Designing a minibinder against a YncE family protein

The target is a YncE family protein from Priestia megaterium, or possibly one domain of it. The binder has 71 residues, with four strands and a helix.

Target sequence: SVIDGLTNTVISTISVETYPTDIGINSATNRIYISNRGSNTVSVIDAITNTVMAIIPVGNQPTGIEVNSSNNQIYVTHEVENTISVIDGLTNIVVATVPVTSPMANIDEDLSLE

Starting binder: DDRVRLFRSDDGDVLLAAIIDDDDDDDDDDDDARFWVQVRNGDKVTKYRVTVPPDDARDVLLELLEELFDD

Computed backbone of the complex, before any changes:
């Protein structure tokens, strides 16, 4: 099988919440973020242990996730509401929710919204 | 509960993620499969998404694994 042919690869299966939709990684902190559209949460995974370390309530129907590793902020798109939640990666708390047209939505050089 | 399967290189530079939904009912069951790929090359990170019909999901997963992690 494909799994038997892989080398130098860590393979993990991780339970998350309802209808995971997008994934972002902050390699500076080794954290993986998964938007759960069906449960209005973001799961935070410790990429070293491959365990869920936090489940963050966000607004309705999160879809896209982008990570700004320079300032350790995570941007979660709510496409139905046309808003973006900003999560502080240190505290795992939503610190702002802004409209998609906000200047805050254009912060990162690598940030893209889908 | 839904699950995510993560395939990550030992150095952390390559990540492939796939959503595994064991709780799908058969009433409206033709959701496309989604795979997320992130590749770090130094300071540059490339992120892309692959969306495929459910009938193609296994073959595409195998192709991605071979392309990204092939020995």
């Amino acid at each position: 099988s494909v799994i038997d042919g892989l080398t130098n690869t860590v393979i993990s299966t991780i339970s998350v919440e309802t209808y995971p939709t997008d994934i972002g990684i902050n390699s500076a902190t080794n954290r993986i973020y998964i938007s759960n559209r069906g449960s209005n949460t973001v799961s935070v995974i410790d990429a070293i242990t491959n365990t869920v370390m936090a489940i963050i309530p966000v607004g309705n129907q999160p879809t896209g996730i982008e990570v700004n590793s320079s300032n350790n902020q995570i941007y979660v798109t709510h496409e139905v509401e046309n808003t973006i939640s900003v999560i502080d990666g240190l505290t795992n708390i939503v610190v702002a929710t802004v409209p998609v047209t906000s200047p805050m939505a254009n912060i990162d050089e690598d940030l893209s919204l889908e | 509960d839904d699950r995510v399967r993560l395939f990550r290189s030992d150095d952390g530079d390559v990540l492939l993620a796939a959503i595994i939904d064991d709780d799908d009912d058969d009433d409206d069951d033709d959701d496309d499969a989604r795979f997320w790929v992130q590749v770090r090359n130094g300071d540059k990170v490339t992120k892309y998404r692959v969306t495929v019909p459910p009938d193609d999901a296994r073959d595409v997963l195998l192709e991605l694994l071979e392309e990204l992690f092939d020995d």

The site centers on a target strand running from Thr9 to Ser15, which pairs with the binder's first strand through backbone hydrogen bonds. Beside it, target Pro20 to Ser27 meets the binder's second, third and fourth strands, while target Leu6 and Thr9 meet its helix.

All structures here are computed, and every verdict on binding is a prediction drawn from a modeled interface, not a measurement. Edits refer to binder residues, and each mutant is built on and compared with the current lead, initially the starting binder.

1. F7V/D10L is predicted to be harmless, and the current lead stays. Binder Val7 touches target Ile11 as phenylalanine did, and Leu10 keeps aspartate's backbone hydrogen bond and packing with target Asn8. Neither contact seems to need the original side chain.

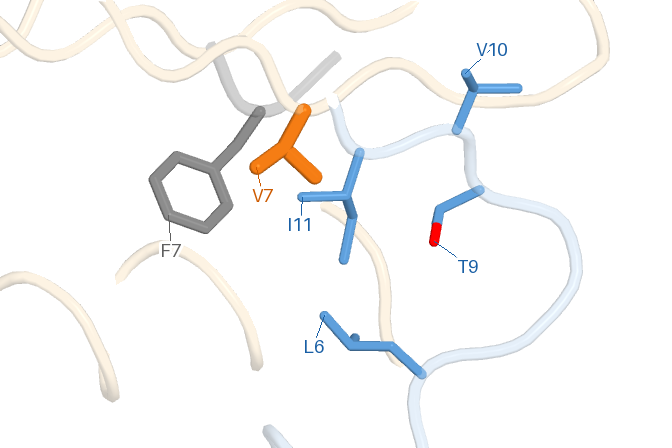
F7V near target Thr9, Val10 and Ile11, with the old side chain gray, the new one orange and target residues blue. These views use one predicted model apiece and draw its polar contacts as dashes; the text counts only contacts that most of the models share.

2. D1S/W36R ranks much higher and becomes the current lead. On the binder's third strand, Trp36 lay against target Thr21, Asp22 and Ile23, hydrogen bonding to Asp22. Arg36 instead bonds to the Ile23 backbone and rests on Ile23 and Ile25. Its long hydrocarbon stem and positive tip plausibly suit a hydrophobic patch beside an acidic residue. Binder Ser1 only grazes target Pro20, though its share of the gain is not isolated.

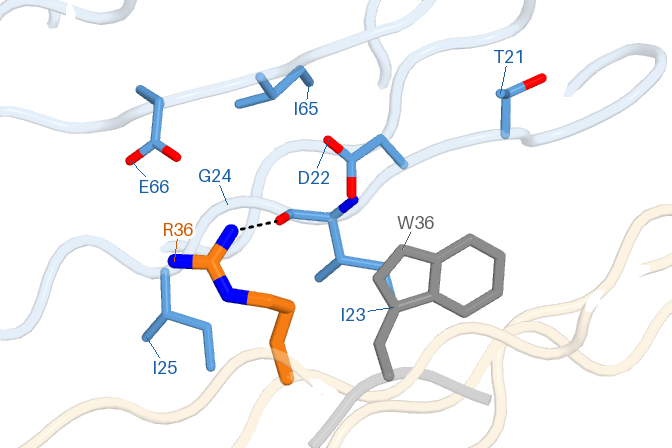
W36R beside target Asp22, Ile23 and Ile25.

3. The predicted effect of L6H/R34V is strongly negative, with no reliable placement of the binder. Binder Leu6 paired with the target Ser12 backbone and nestled against Ile14 and Ile32, a setting that probably disfavors polar histidine. Valine also cannot replace the hydrogen bond from binder Arg34 to the target Thr21 backbone, so either edit could be responsible.

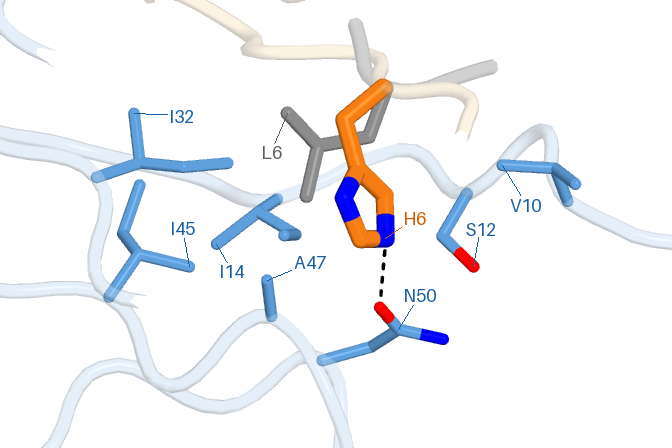
L6H among target Ser12, Ile14 and Ile32.

4. R49L/V50I is predicted to be very harmful, leaving the binding mode uncertain. On the binder's fourth strand, Arg49 formed salt bridges with target Asp22 and Glu66 and a hydrogen bond to the Ile65 backbone. Leucine can make none of these, the likelier explanation since binder Val50 had no stable target contact.

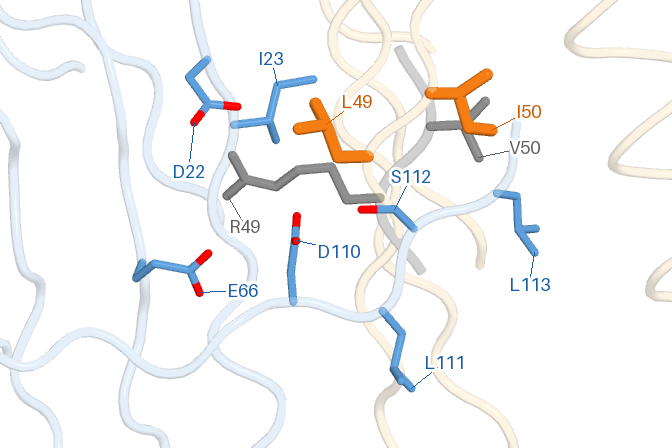
R49L/V50I laid onto the earlier design's pose, near target Asp22, Ile23 and Glu66.

5. R3E/R8G/D22P ranks higher, and all three edits pass into the current lead. Binder Glu3 touches target Thr13 as arginine did. Gly8 keeps the backbone pairing with target Val10 but gives up arginine's hydrogen bond to Ala47, and binder loop position 22 makes no lasting contact before or after. The contacts do not explain the gain.

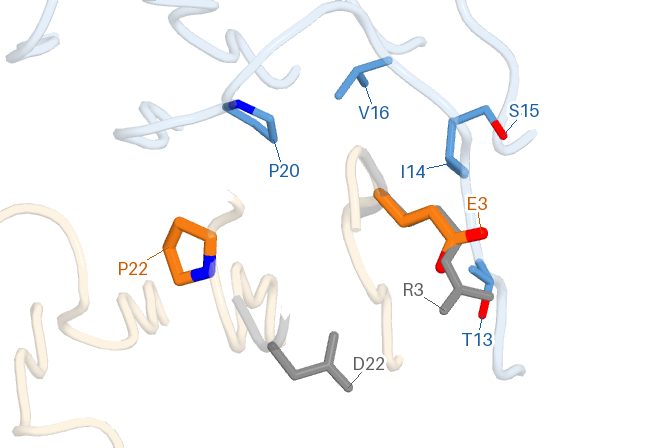
R3E and D22P, with target Thr13, Ser15 and Pro20.

6. D2G/R5T/D13N ranks about level and is not kept. Binder Asp2 lay along target Glu17, Thr18 and Pro20 and hydrogen bonded to the backbones of Val16 and Tyr19. Gly2 retains only backbone bonds, to Val16 and now Glu17, which may compensate. Binder position 5 merely brushes the target, and position 13 has no persistent contact.

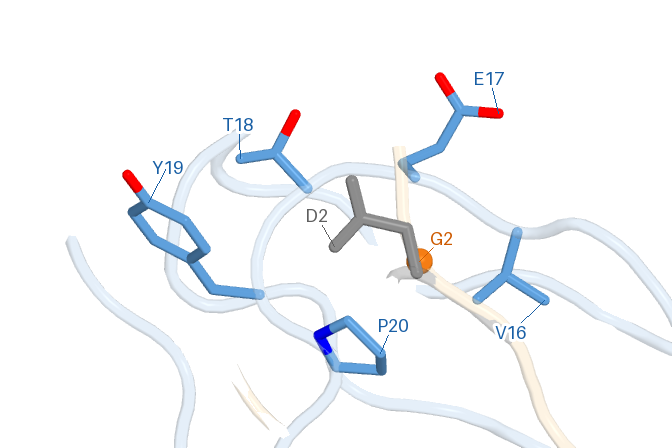
D2G along target Val16 to Pro20.

7. P54D/F69A/D71Q ranks much lower. Phe69, on the binder's helix, covered target Leu6 and Thr9, and alanine loses both contacts. The binder shifts, and its Arg36 loses the bond to the target Ile23 backbone. Removing the large hydrophobic ring is a plausible cause, though not an isolated one; binder positions 54 and 71 had little or no target contact.

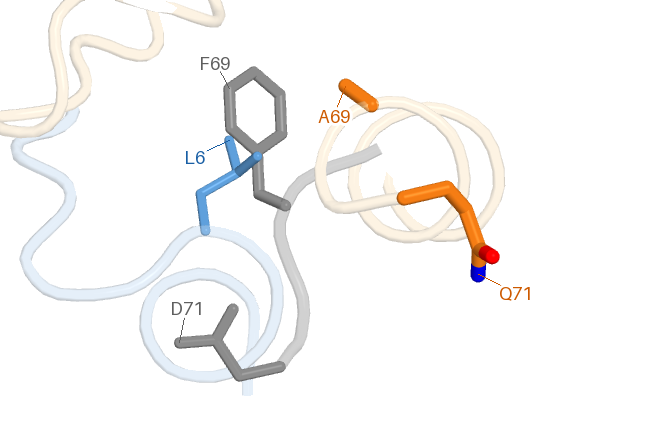
F69A/D71Q near target Leu6, with the old binder laid onto the new pose.

8. For D2G/D10E, the predicted effect is sharply negative. Binder Gly2 behaves as in mutant 6, but Glu10 loses aspartate's backbone bond to target Asn8. The binder moves, and its Arg36 loses both a salt bridge to target Asp22, present in the current lead, and the bond to Ile23. Since D2G was tolerated earlier, suspicion falls on D10E or the combination.

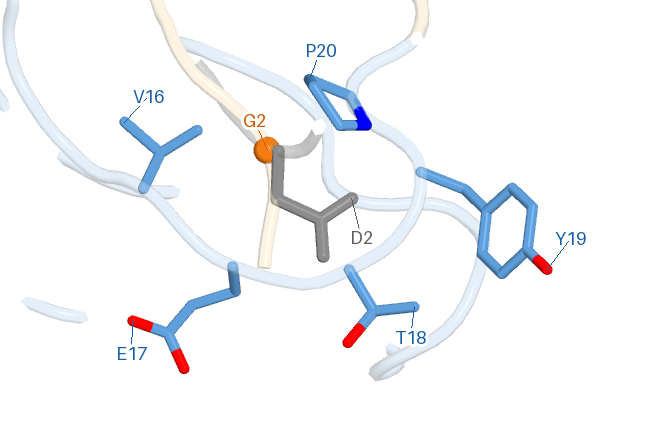
D2G beside target Val16, Glu17 and Tyr19.

9. F7I/R58I/D59A is predicted to be very harmful. Binder Ile7 still touches target Ile11, and helix positions 58 and 59 have no stable target contact in either form. Yet the pose changes, pulling binder Arg36 off the target Ile23 backbone and Ile25. Valine was tolerated at position 7, so removing two helix charges may act indirectly, but the local contacts offer no explanation.

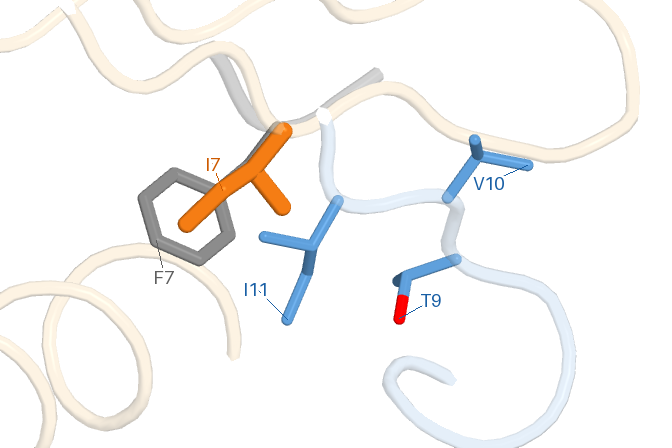
F7I near target Thr9, Val10 and Ile11.

10. D2G/R40M/V50I ranks far below the current lead. Binder Arg40 hydrogen bonded to target Asn30 and the Ser27 backbone, whereas methionine only leans on Ile25 and Ser27. The binder shifts and loses its Arg36 salt bridge. Gly2 again makes only backbone bonds and Ile50 no lasting contact, so the missing polar anchor at position 40 is a reasonable suspect.

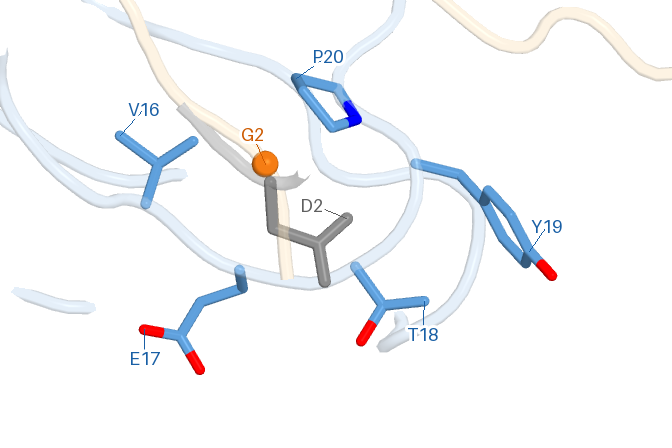
D2G against the target loop from Val16 to Pro20.

11. D10S/P22V/V45L has a large negative predicted effect. Binder Ser10 preserves the contacts with target Asn8, and Val22, like proline, has no stable partner. On the fourth strand, Leu45 touches target Ile25 where valine touched Ser27. Binder Arg40 and Lys47 lose their bonds to the backbones of those two target residues, suggesting that the larger leucine crowds this region.

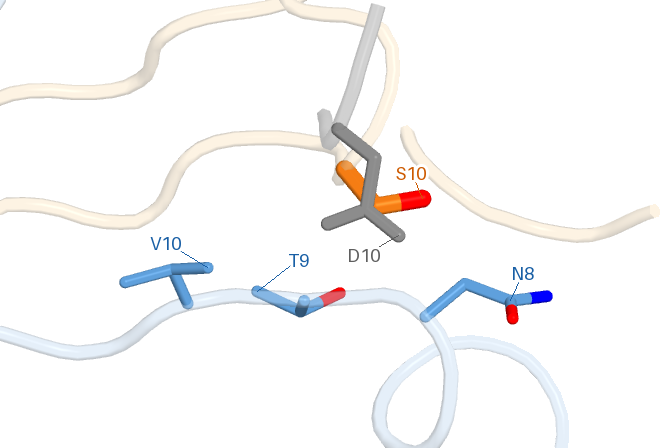
D10S next to target Asn8, Thr9 and Val10.

12. D10K/D30E/E66L is predicted to be harmless but is not carried forward. Binder Lys10 keeps the contacts with target Asn8 and adds a hydrogen bond to the Thr7 backbone. Binder position 30 still skims target Arg37, and Leu66 touches target Val2 as glutamate did. Charge seems to matter little at binder positions 10 and 66.

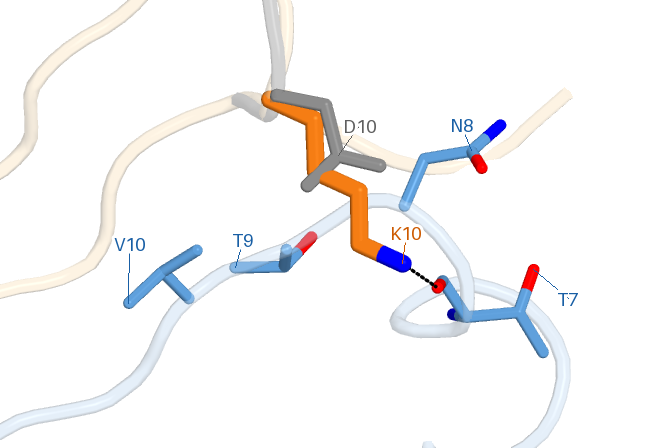
D10K near target Thr7 and Asn8.

13. D10E/Q38R ranks much lower. Binder Gln38 rested on target Ile25 and Ser27. Arg38 reaches instead for Asp22 and Ile23 while still touching Ile25, and binder Arg36 loses its Ile23 backbone bond and Ile25 contact. The two arginines appear to compete for one site. Binder Glu10 keeps its contacts with target Asn8 here, but cannot be excluded as a cause.

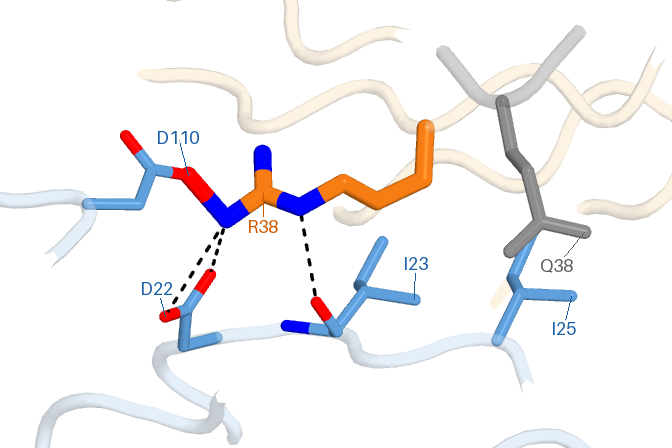
Q38R near target Asp22, Ile23 and Ile25, with the old binder laid onto the new pose.

14. The predicted effect of D10E/V14P is strongly negative. Binder Glu10 detaches from target Asn8 as the pose shifts. Binder Val14 had no stable target contact, but proline lacks a backbone NH and may distort the second strand; neighboring Leu15 does lose target Ile25 and Ile32. Every mutant carrying D10E fares poorly, although none tests it alone.

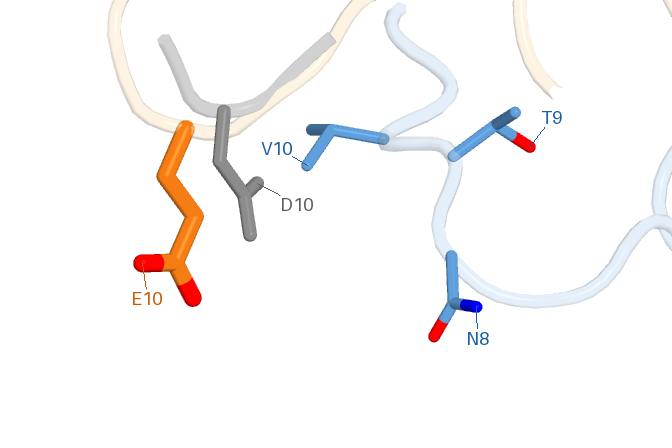
D10E beside target Asn8, Thr9 and Val10.

15. F7L/R36Q/R40V is predicted to be very harmful and yields no dependable complex. Glutamine cannot form binder Arg36's salt bridge with target Asp22, and valine cannot make Arg40's side-chain hydrogen bonds around target Ser27 and Asn30. These losses probably outweigh the hydrophobic swap at binder position 7, beside target Ile11.

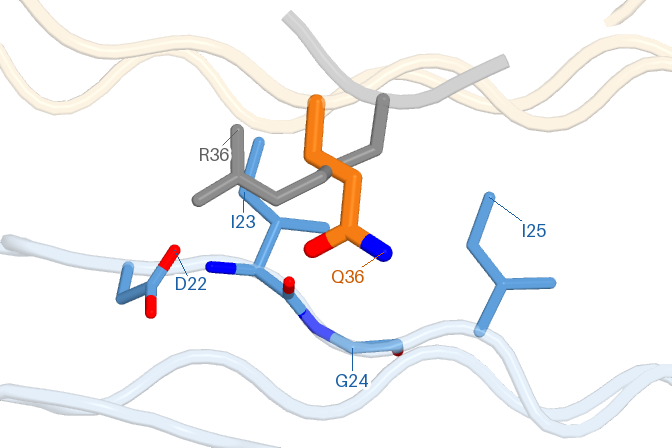
R36Q laid onto the earlier design's pose, near target Asp22, Ile23 and Ile25.

16. R36Y/F69Q/D70E ranks far lower, again without a trustworthy pose. Tyrosine removes the positive charge beside target Asp22, and glutamine puts a polar group where binder Phe69 covered target Leu6 and Thr9. Either could account for the drop, while binder Asp70 only grazed target Gly5 and Leu6.

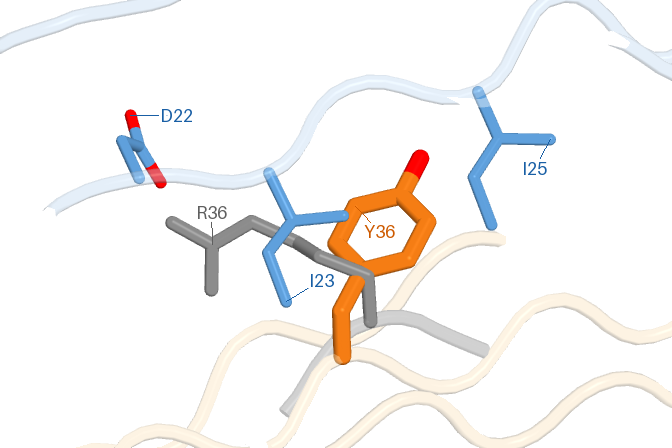
R36Y beside target Asp22, Ile23 and Ile25.

The best design overall is mutant 5, carrying D1S/R3E/R8G/D22P/W36R. It ranks much higher than the start, and its interface is predicted with confidence.

Final binder: SDEVRLFGSDDGDVLLAAIIDPDDDDDDDDDDARFRVQVRNGDKVTKYRVTVPPDDARDVLLELLEELFDD

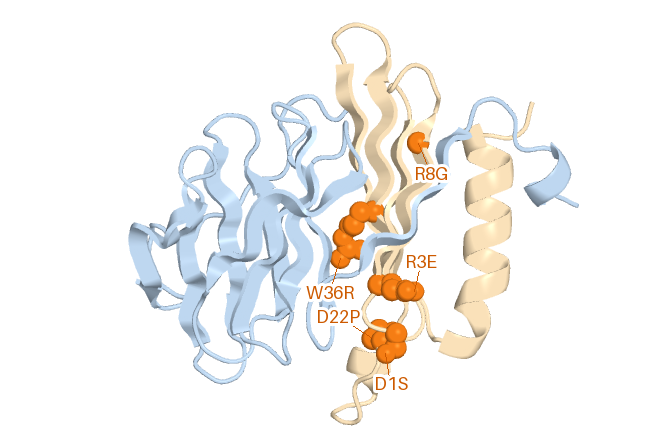
The final complex, with the target pale blue, the binder pale orange and side chains that differ from the start as orange spheres.

The predictions favor a binder that pairs its backbone with the target's edge, through binder positions 2, 4, 6, 8 and 10. Hydrophobic side chains cover the adjacent surface: binder Val4 on target Val16 and Ile34, Leu6 on Ile14 and Ile32, Leu15 on Ile25 and Ile32, and Phe69 on target Leu6 and Thr9. Long, basic side chains suit the rest: binder Arg36 at target Asp22 and Ile23, Arg40 at Ser27 and Asn30, and Arg49 at Ile65 and Glu66.

Because edits always come in groups, the warnings are inferences. The models argue against replacing those three arginines, making binder position 6 polar, shrinking Phe69 or making it polar, and crowding the interface with arginine at 38 or leucine at 45. Glutamate at binder position 10 and proline at 14 are also best avoided.